A nanobody against Aeromonadaceae glutaredoxin

The target is glutaredoxin from Aeromonadaceae: MSLPAVSDLNRLSLYMRPSCPYCVRVADFCGQAEIALENRNIAEGIHLEALMTGGGKRQVPCLQIIDDQGQSHWLYESLDIIGYLKQQFAI

The starting binder is this nanobody: QLQLVESGGGLVQAGGSLRLSCTASGSAYDMGWFRQGPGKEREFVASIEVKGGKAYYVDSVKGRFTISRDNAKNTLYLQMNSLKSEDTAVYYCAAAQRGSDGDFAHWGKGTRVTVSS

Folding the sequences together gives this model.
Amino acid sequence: MSLPAVSDLNRLSLYMRPSCPYCVRVADFCGQAEIALENRNIAEGIHLEALMTGGGKRQVPCLQIIDDQGQSHWLYESLDIIGYLKQQFAI
Amino acid sequence: QLQLVESGGGLVQAGGSLRLSCTASGSAYDMGWFRQGPGKEREFVASIEVKGGKAYYVDSVKGRFTISRDNAKNTLYLQMNSLKSEDTAVYYCAAAQRGSDGDFAHWGKGTRVTVSS
Repeated sequence: MSLPAVSDLNRLSLYMRPSCPYCVRVADFCGQAEIALENRNIAEGIHLEALMTGGGKRQVPCLQIIDDQGQSHWLYESLDIIGYLKQQFAI
Repeated sequence: QLQLVESGGGLVQAGGSLRLSCTASGSAYDMGWFRQGPGKEREFVASIEVKGGKAYYVDSVKGRFTISRDNAKNTLYLQMNSLKSEDTAVYYCAAAQRGSDGDFAHWGKGTRVTVSS
């Protein structure tokens, strides 16, 4: 299933843990690309609940993408997240 | 099945250096170093991709620590320079279970690093 295209960072949220190596991978890429994602640390129960309900598994990083219709899409895998960001922001 | 054996820990004065090694019993995906200080949770230190050798570090060690690997020898290294007392910890070598995201599943027994002032 194709992921929605977005042009606005406020439609993206990164579910993460600070000590997760793959989350650091995404953060390092975002820093180099000057992409400031909203971080949602799953140590907070509300964020873990949203990840489990929406994404379906307790794995981070996971990017929440809100489409034009307000529907959430959940993208796992740090390399896939980076690929998506590259595509959306022409990097 | 994958076994990881760390070495190189010891006692060192602040400002000093140590080099940790970790020998894996076979080929591994991404590898990394974690540490657990006295009374603290285990924390990520550094990781390195199995392909291309791109490295990632926790902010507190950037510029001081360098991770590297020799895939032909199944050996992971951590060069630790400008050591501080807060670097005192048991350092664990770890390897990813697969070539995709997920928890690091293979762990060594650790090697102790003590940084004295």

All structures and binding effects described here are computed, and none has been measured.

The first mutant places S47E/S100G (numbered sequentially along the chain) in the starting design, our initial template, and the pair seems highly unfavorable to predicted binding. Binder Ser47 only grazes target Pro21, and binder Ser100 only grazes target Tyr22 and Glu77. The mutant has no reliable pose from which to read new contacts. Glutamate may crowd the interface, or glycine may loosen CDR3, the third binding loop, but the effects cannot be separated.

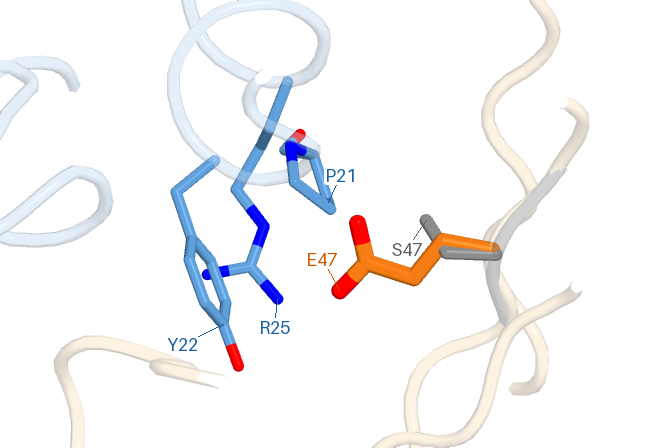
S47E laid onto the template's pose near target Pro21, Tyr22 and Arg25, with the old side chain gray, the new one orange and target residues blue. Throughout, dashed lines are the polar contacts of just the one model drawn; the text counts only contacts that most of the models share.

The A96N mutant performs better against the target than the template in the prediction. Binder Ala96, near the start of CDR3, hardly reaches target Tyr22, whereas Asn96 forms a hydrogen bond with it. An amide is longer than a methyl group and can both donate and accept such bonds, which probably explains the gain. This mutant becomes the template.

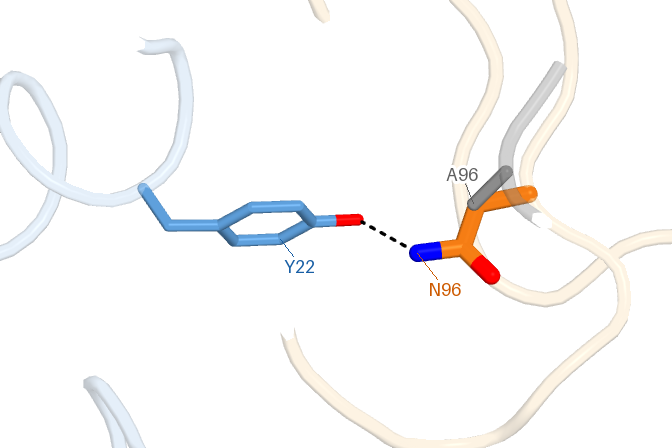
A96N beside target Tyr22.

After S100P/D101P, the binder is expected to hold the target far more loosely than the template does. Binder Ser100 makes little contact, but its neighbor Asp101 rests against target Tyr22, Glu77 and Ser78 and hydrogen bonds to the last two. The mutant cannot be placed with confidence. Proline restricts the backbone and has no amide hydrogen to donate, so two in a row could disrupt this network.

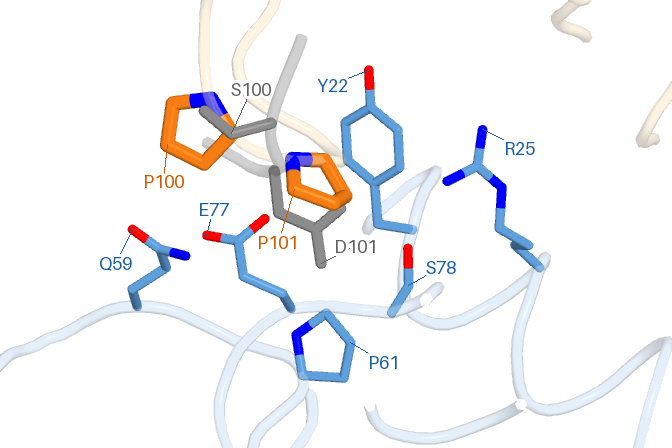
S100P/D101P laid onto the template's pose, with target Tyr22, Glu77 and Ser78.

For E49W, the model reports severely impaired binding. Binder Glu49, at the start of the CDR2 loop, forms a salt bridge with target Arg25. Tryptophan gives up that pairing and lies against target Leu79 instead. A new hydrophobic contact apparently does not repay the loss of a well-placed charge, and the bulky ring may add strain.

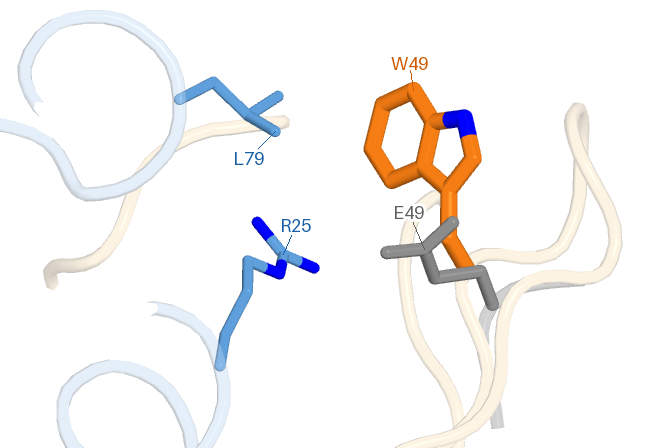
E49W with target Arg25 and Leu79.

Once D101N is made, the binder is predicted to grip the target much more loosely than the template does. Binder Asp101 lies near target Glu77, so removing its negative charge might be expected to relieve repulsion. Yet asparagine, nearly identical in shape, yields no dependable pose. The carboxylate may be needed for the hydrogen bonds to target Ser78, since asparagine replaces one accepting oxygen with a donor group.

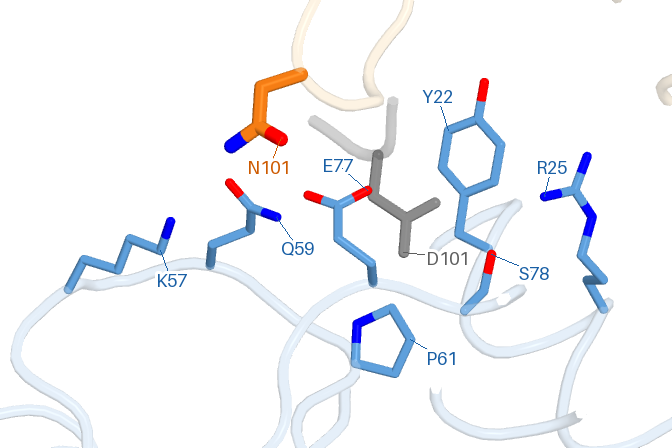
D101N overlaid on the template's pose, with target Tyr22, Glu77 and Ser78.

The Y56F/F104I mutant is predicted to bind far less avidly than the template. Binder Tyr56, just past CDR2, lies against target Arg25 and Asp28, while binder Phe104, late in CDR3, covers target Pro21 and Tyr22. The substitutions remove a hydroxyl from one and the flat ring from the other, and the pose becomes uncertain. Either loss could weaken packing along this target helix.

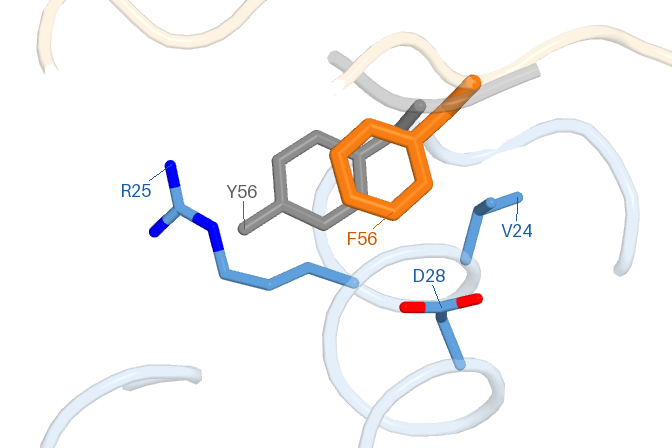
Y56F with target Val24, Arg25 and Asp28.

It seems that D101K/F104I, placed in the template, is very unfavorable to modelled binding. Lysine puts a long, positive side chain where binder Asp101 hydrogen bonds to target Ser78, and isoleucine again replaces the ring over target Pro21 and Tyr22. No trustworthy pose emerges. Any attraction between lysine and target Glu77 appears insufficient, though the damage cannot be assigned to one substitution.

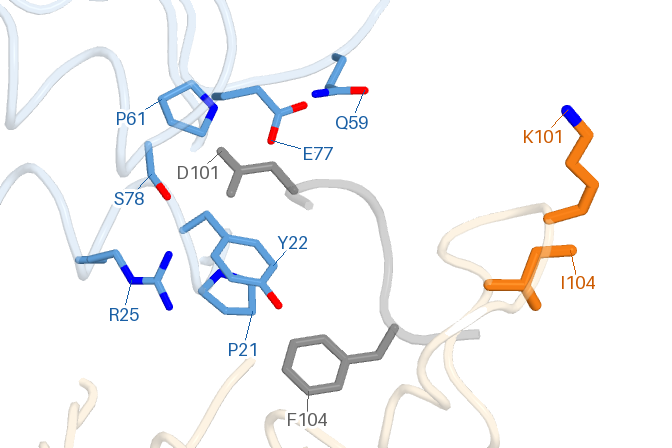
D101K/F104I laid onto the template's pose, with target Pro21, Tyr22, Glu77 and Ser78.

Against the target, the K54I/D103E mutant performs far worse than the template in the calculation. Binder Lys54 in CDR2 forms a salt bridge with target Asp28, whereas Ile54 finds no lasting partner, and binder Lys62 takes up the bridge. Binder position 103 has no stable contact before or after. The exchange of lysines may reflect a less favorable fit, but D103E could also contribute.

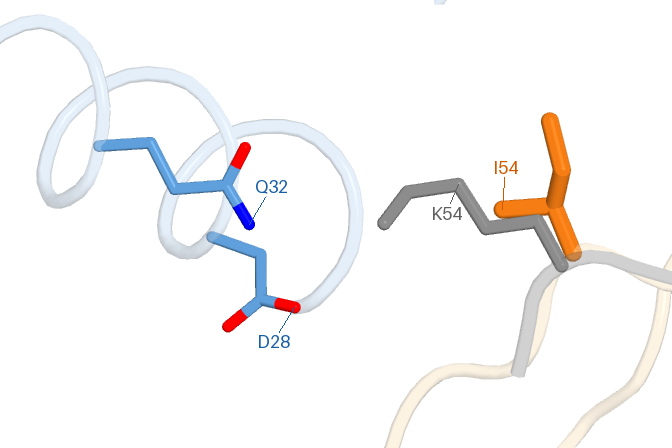
K54I with target Asp28 and Gln32.

After D30E/Y56H, the binder's computed hold on the target is much looser than the template's. Binder Asp30, in the CDR1 loop, pairs with target Arg25 and both touches and hydrogen bonds to target Tyr22. Glutamate keeps the charge but carries it farther out, while histidine offers target Arg25 and Asp28 a smaller ring than tyrosine does. With no reliable pose, either change remains a possible cause.

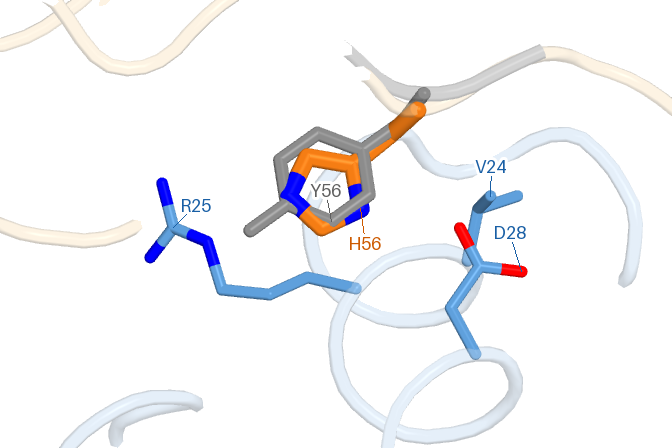
Y56H with target Val24, Arg25 and Asp28.

The model's output for G52S/G102E is improved binding. Binder position 52 in CDR2 makes no consistent target contact as glycine or serine. Binder Gly102 brushes target Gln59, and Glu102 brushes both that residue and target Tyr22. Such faint contacts do not explain the gain, although replacing flexible glycines might steady the loops. Both substitutions join A96N in the template.

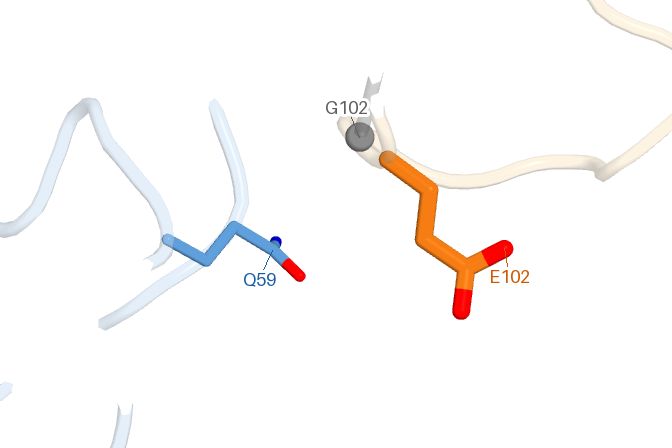
G102E near target Gln59.

With E49L made, the binder is expected to grip the target more loosely than the template does. Leucine trades the packing and salt bridge with target Arg25 for contact with target Leu79, much as tryptophan does. Binder Asp30 also loses its hydrogen bond and packing with target Tyr22, although binder Glu102 gains a backbone hydrogen bond to that tyrosine. Two hydrophobic residues of different sizes now fare poorly, which points to the missing charge.

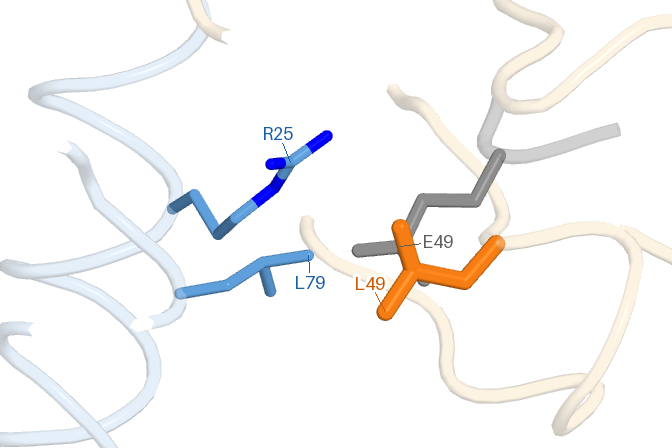
E49L with target Arg25 and Leu79.

The D30T/D101R mutant is expected to bind much less avidly than the template. Threonine lacks the charge with which binder Asp30 pairs with target Arg25. Arginine puts a long, positive side chain where binder Asp101 fits against target Tyr22, Pro61, Glu77 and Ser78. The mutant has no dependable pose, and the loss of either aspartate could be responsible.

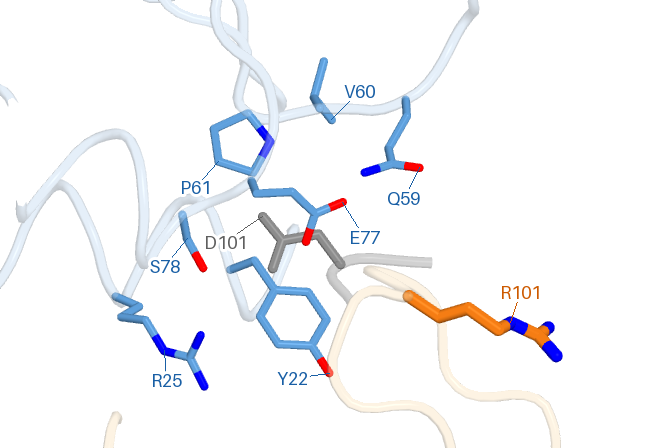
D101R laid onto the template's pose, with target Tyr22, Pro61, Glu77 and Ser78.

Placed in the template, E49L/N96D appears strongly unfavorable to predicted binding. Binder Leu49 again meets target Leu79 in place of Arg25, and binder Asp30 again lets go of target Tyr22. Binder Asp96 keeps the hydrogen bond to that tyrosine. The decline exceeds that of E49L alone, suggesting that a charge at position 96 adds a cost the contacts do not reveal.

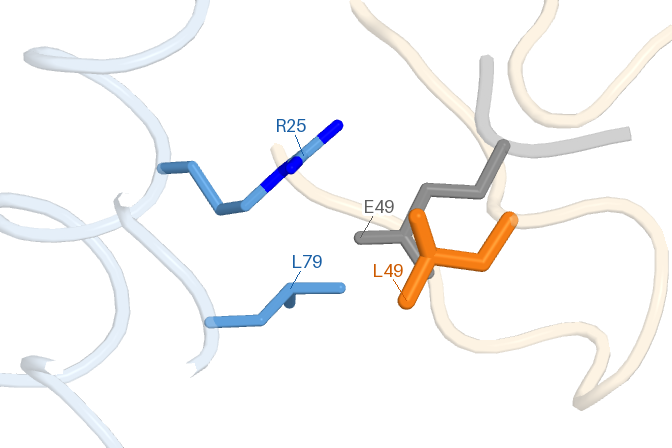
The E49L substitution of E49L/N96D, with target Arg25 and Leu79.

The Y56D mutant performs far worse than the template when modelled against the target. Binder Asp56 still touches target Arg25 and Asp28, but it lacks tyrosine's broad ring and brings a negative charge close to that of Asp28. Repulsion and reduced packing surface are plausible causes. A new backbone hydrogen bond between binder Tyr57 and target Asp28 does not compensate.

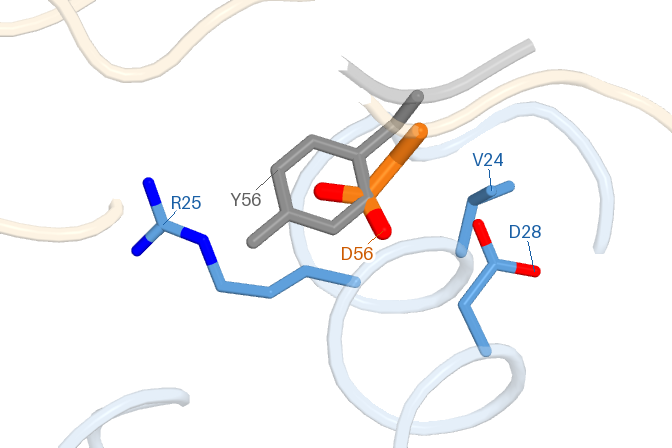
Y56D with target Val24, Arg25 and Asp28.

After N96F/D103E, the binder is predicted to hold the target far more loosely than the template does. In this template, binder Asn96 hydrogen bonds to target Tyr22, and binder Asp103 now has a salt bridge with target Arg17. Phenylalanine's side chain cannot make that hydrogen bond, and the longer glutamate may misplace the charge. The mutant's pose is too uncertain to distinguish these explanations.

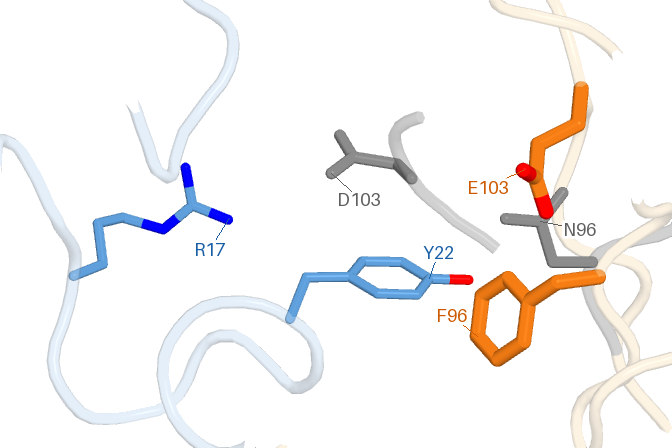
N96F/D103E overlaid on the template's pose, with target Arg17 and Tyr22.

For R98T/S100T, the model reports improved binding. Binder Arg98 hydrogen bonds to target Gln59 in the starting design but has no steady partner by this stage, and neither does Thr98. Binder Thr100, like serine, only skims target Tyr22 and Glu77. Binder Asp101, however, gains packing against target Gln59, so one or both branched threonines may help position the loop. Both are carried into the template.

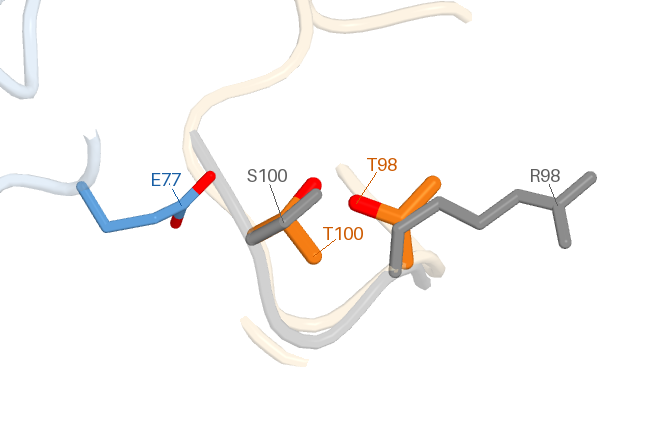
R98T/S100T near target Glu77.

Once Y56F/E102S is made, the binder's predicted grip is looser than the template's. Binder Phe56 preserves the packing against target Arg25 and Asp28. Binder Ser102 loses glutamate's light contact with target Tyr22 and Gln59, and binder Asp101 no longer rests against Gln59. The visible losses lie in CDR3, but a role for the missing tyrosine hydroxyl cannot be excluded.

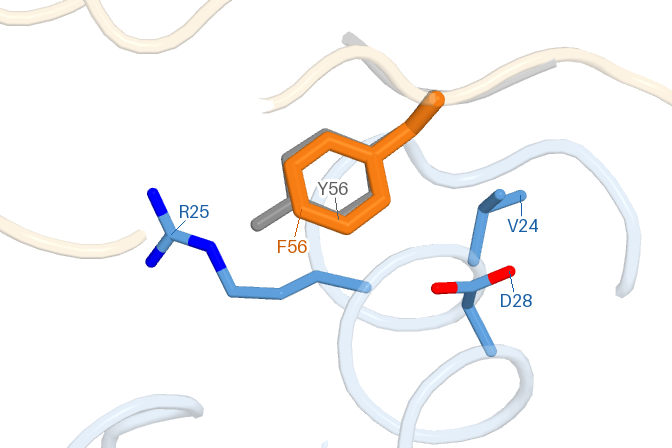
The Y56F substitution of Y56F/E102S, with target Val24, Arg25 and Asp28.

The E49Q/F104L mutant is predicted to bind far less avidly than the template. Neutral Gln49 on the binder loses the salt bridge and only grazes target Arg25 and Leu79. Binder Leu104 scarcely reaches target Pro21 and Tyr22, where phenylalanine packs well. Both contacts fade together, so the share of each substitution is unknown.

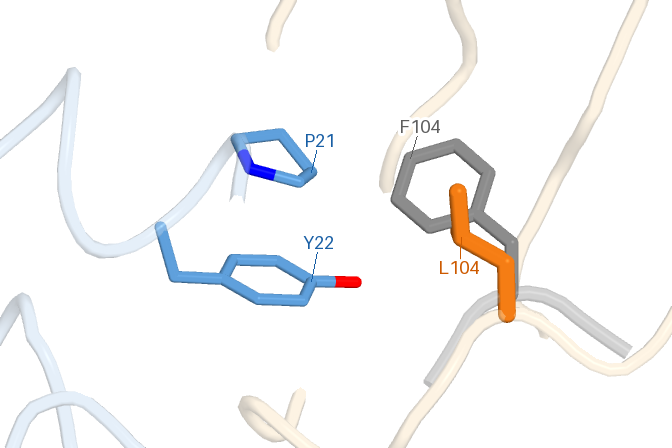
F104L with target Pro21 and Tyr22.

The best design overall carries G52S/A96N/R98T/S100T/G102E and has a confidently modelled interface, with predicted binding far better than the starting design's. Its sequence is: QLQLVESGGGLVQAGGSLRLSCTASGSAYDMGWFRQGPGKEREFVASIEVKSGKAYYVDSVKGRFTISRDNAKNTLYLQMNSLKSEDTAVYYCAANQTGTDEDFAHWGKGTRVTVSS

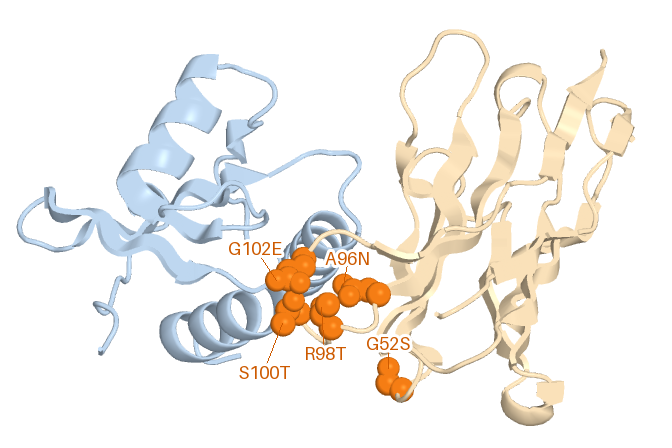
The whole final complex, with the target pale blue, the binder pale orange and side chains that differ from the start as orange spheres.

The predictions favor a binder that surrounds the target helix bearing Pro21, Tyr22 and Arg25. Acidic side chains at binder positions 30 and 49, aspartate and glutamate respectively, pair with target Arg25. Binder Asp30 and the neutral amide of Asn96 hydrogen bond to target Tyr22, and A96N is the only gain traced to a single substitution. Aromatic rings supply the packing: binder Phe34, Phe44 and Phe104 gather around target Pro21, while binder Tyr56 lies against target Arg25 and Asp28. The roles of binder Phe34 and Phe44 rest on contacts alone, since neither is varied.

At target Glu77 and Ser78, the predictions favor aspartate at binder position 101, despite the neighboring like charge. They also lean toward keeping binder Lys54 and Asp103, though these are changed only in pairs and their salt bridges are not among the final design's main contacts. Room for improvement appears at loop positions with little direct contact, where binder Ser52 with Glu102, and Thr98 with Thr100, are favored as pairs.

The predictions argue against hydrophobic replacements for binder Glu49, a negative charge at binder position 56, and even the conservative exchange of binder Asp101 for asparagine. On the weaker evidence of paired substitutions, they also discourage prolines at binder positions 100 and 101, replacing binder Asp30, and putting aliphatic side chains in place of binder Phe104.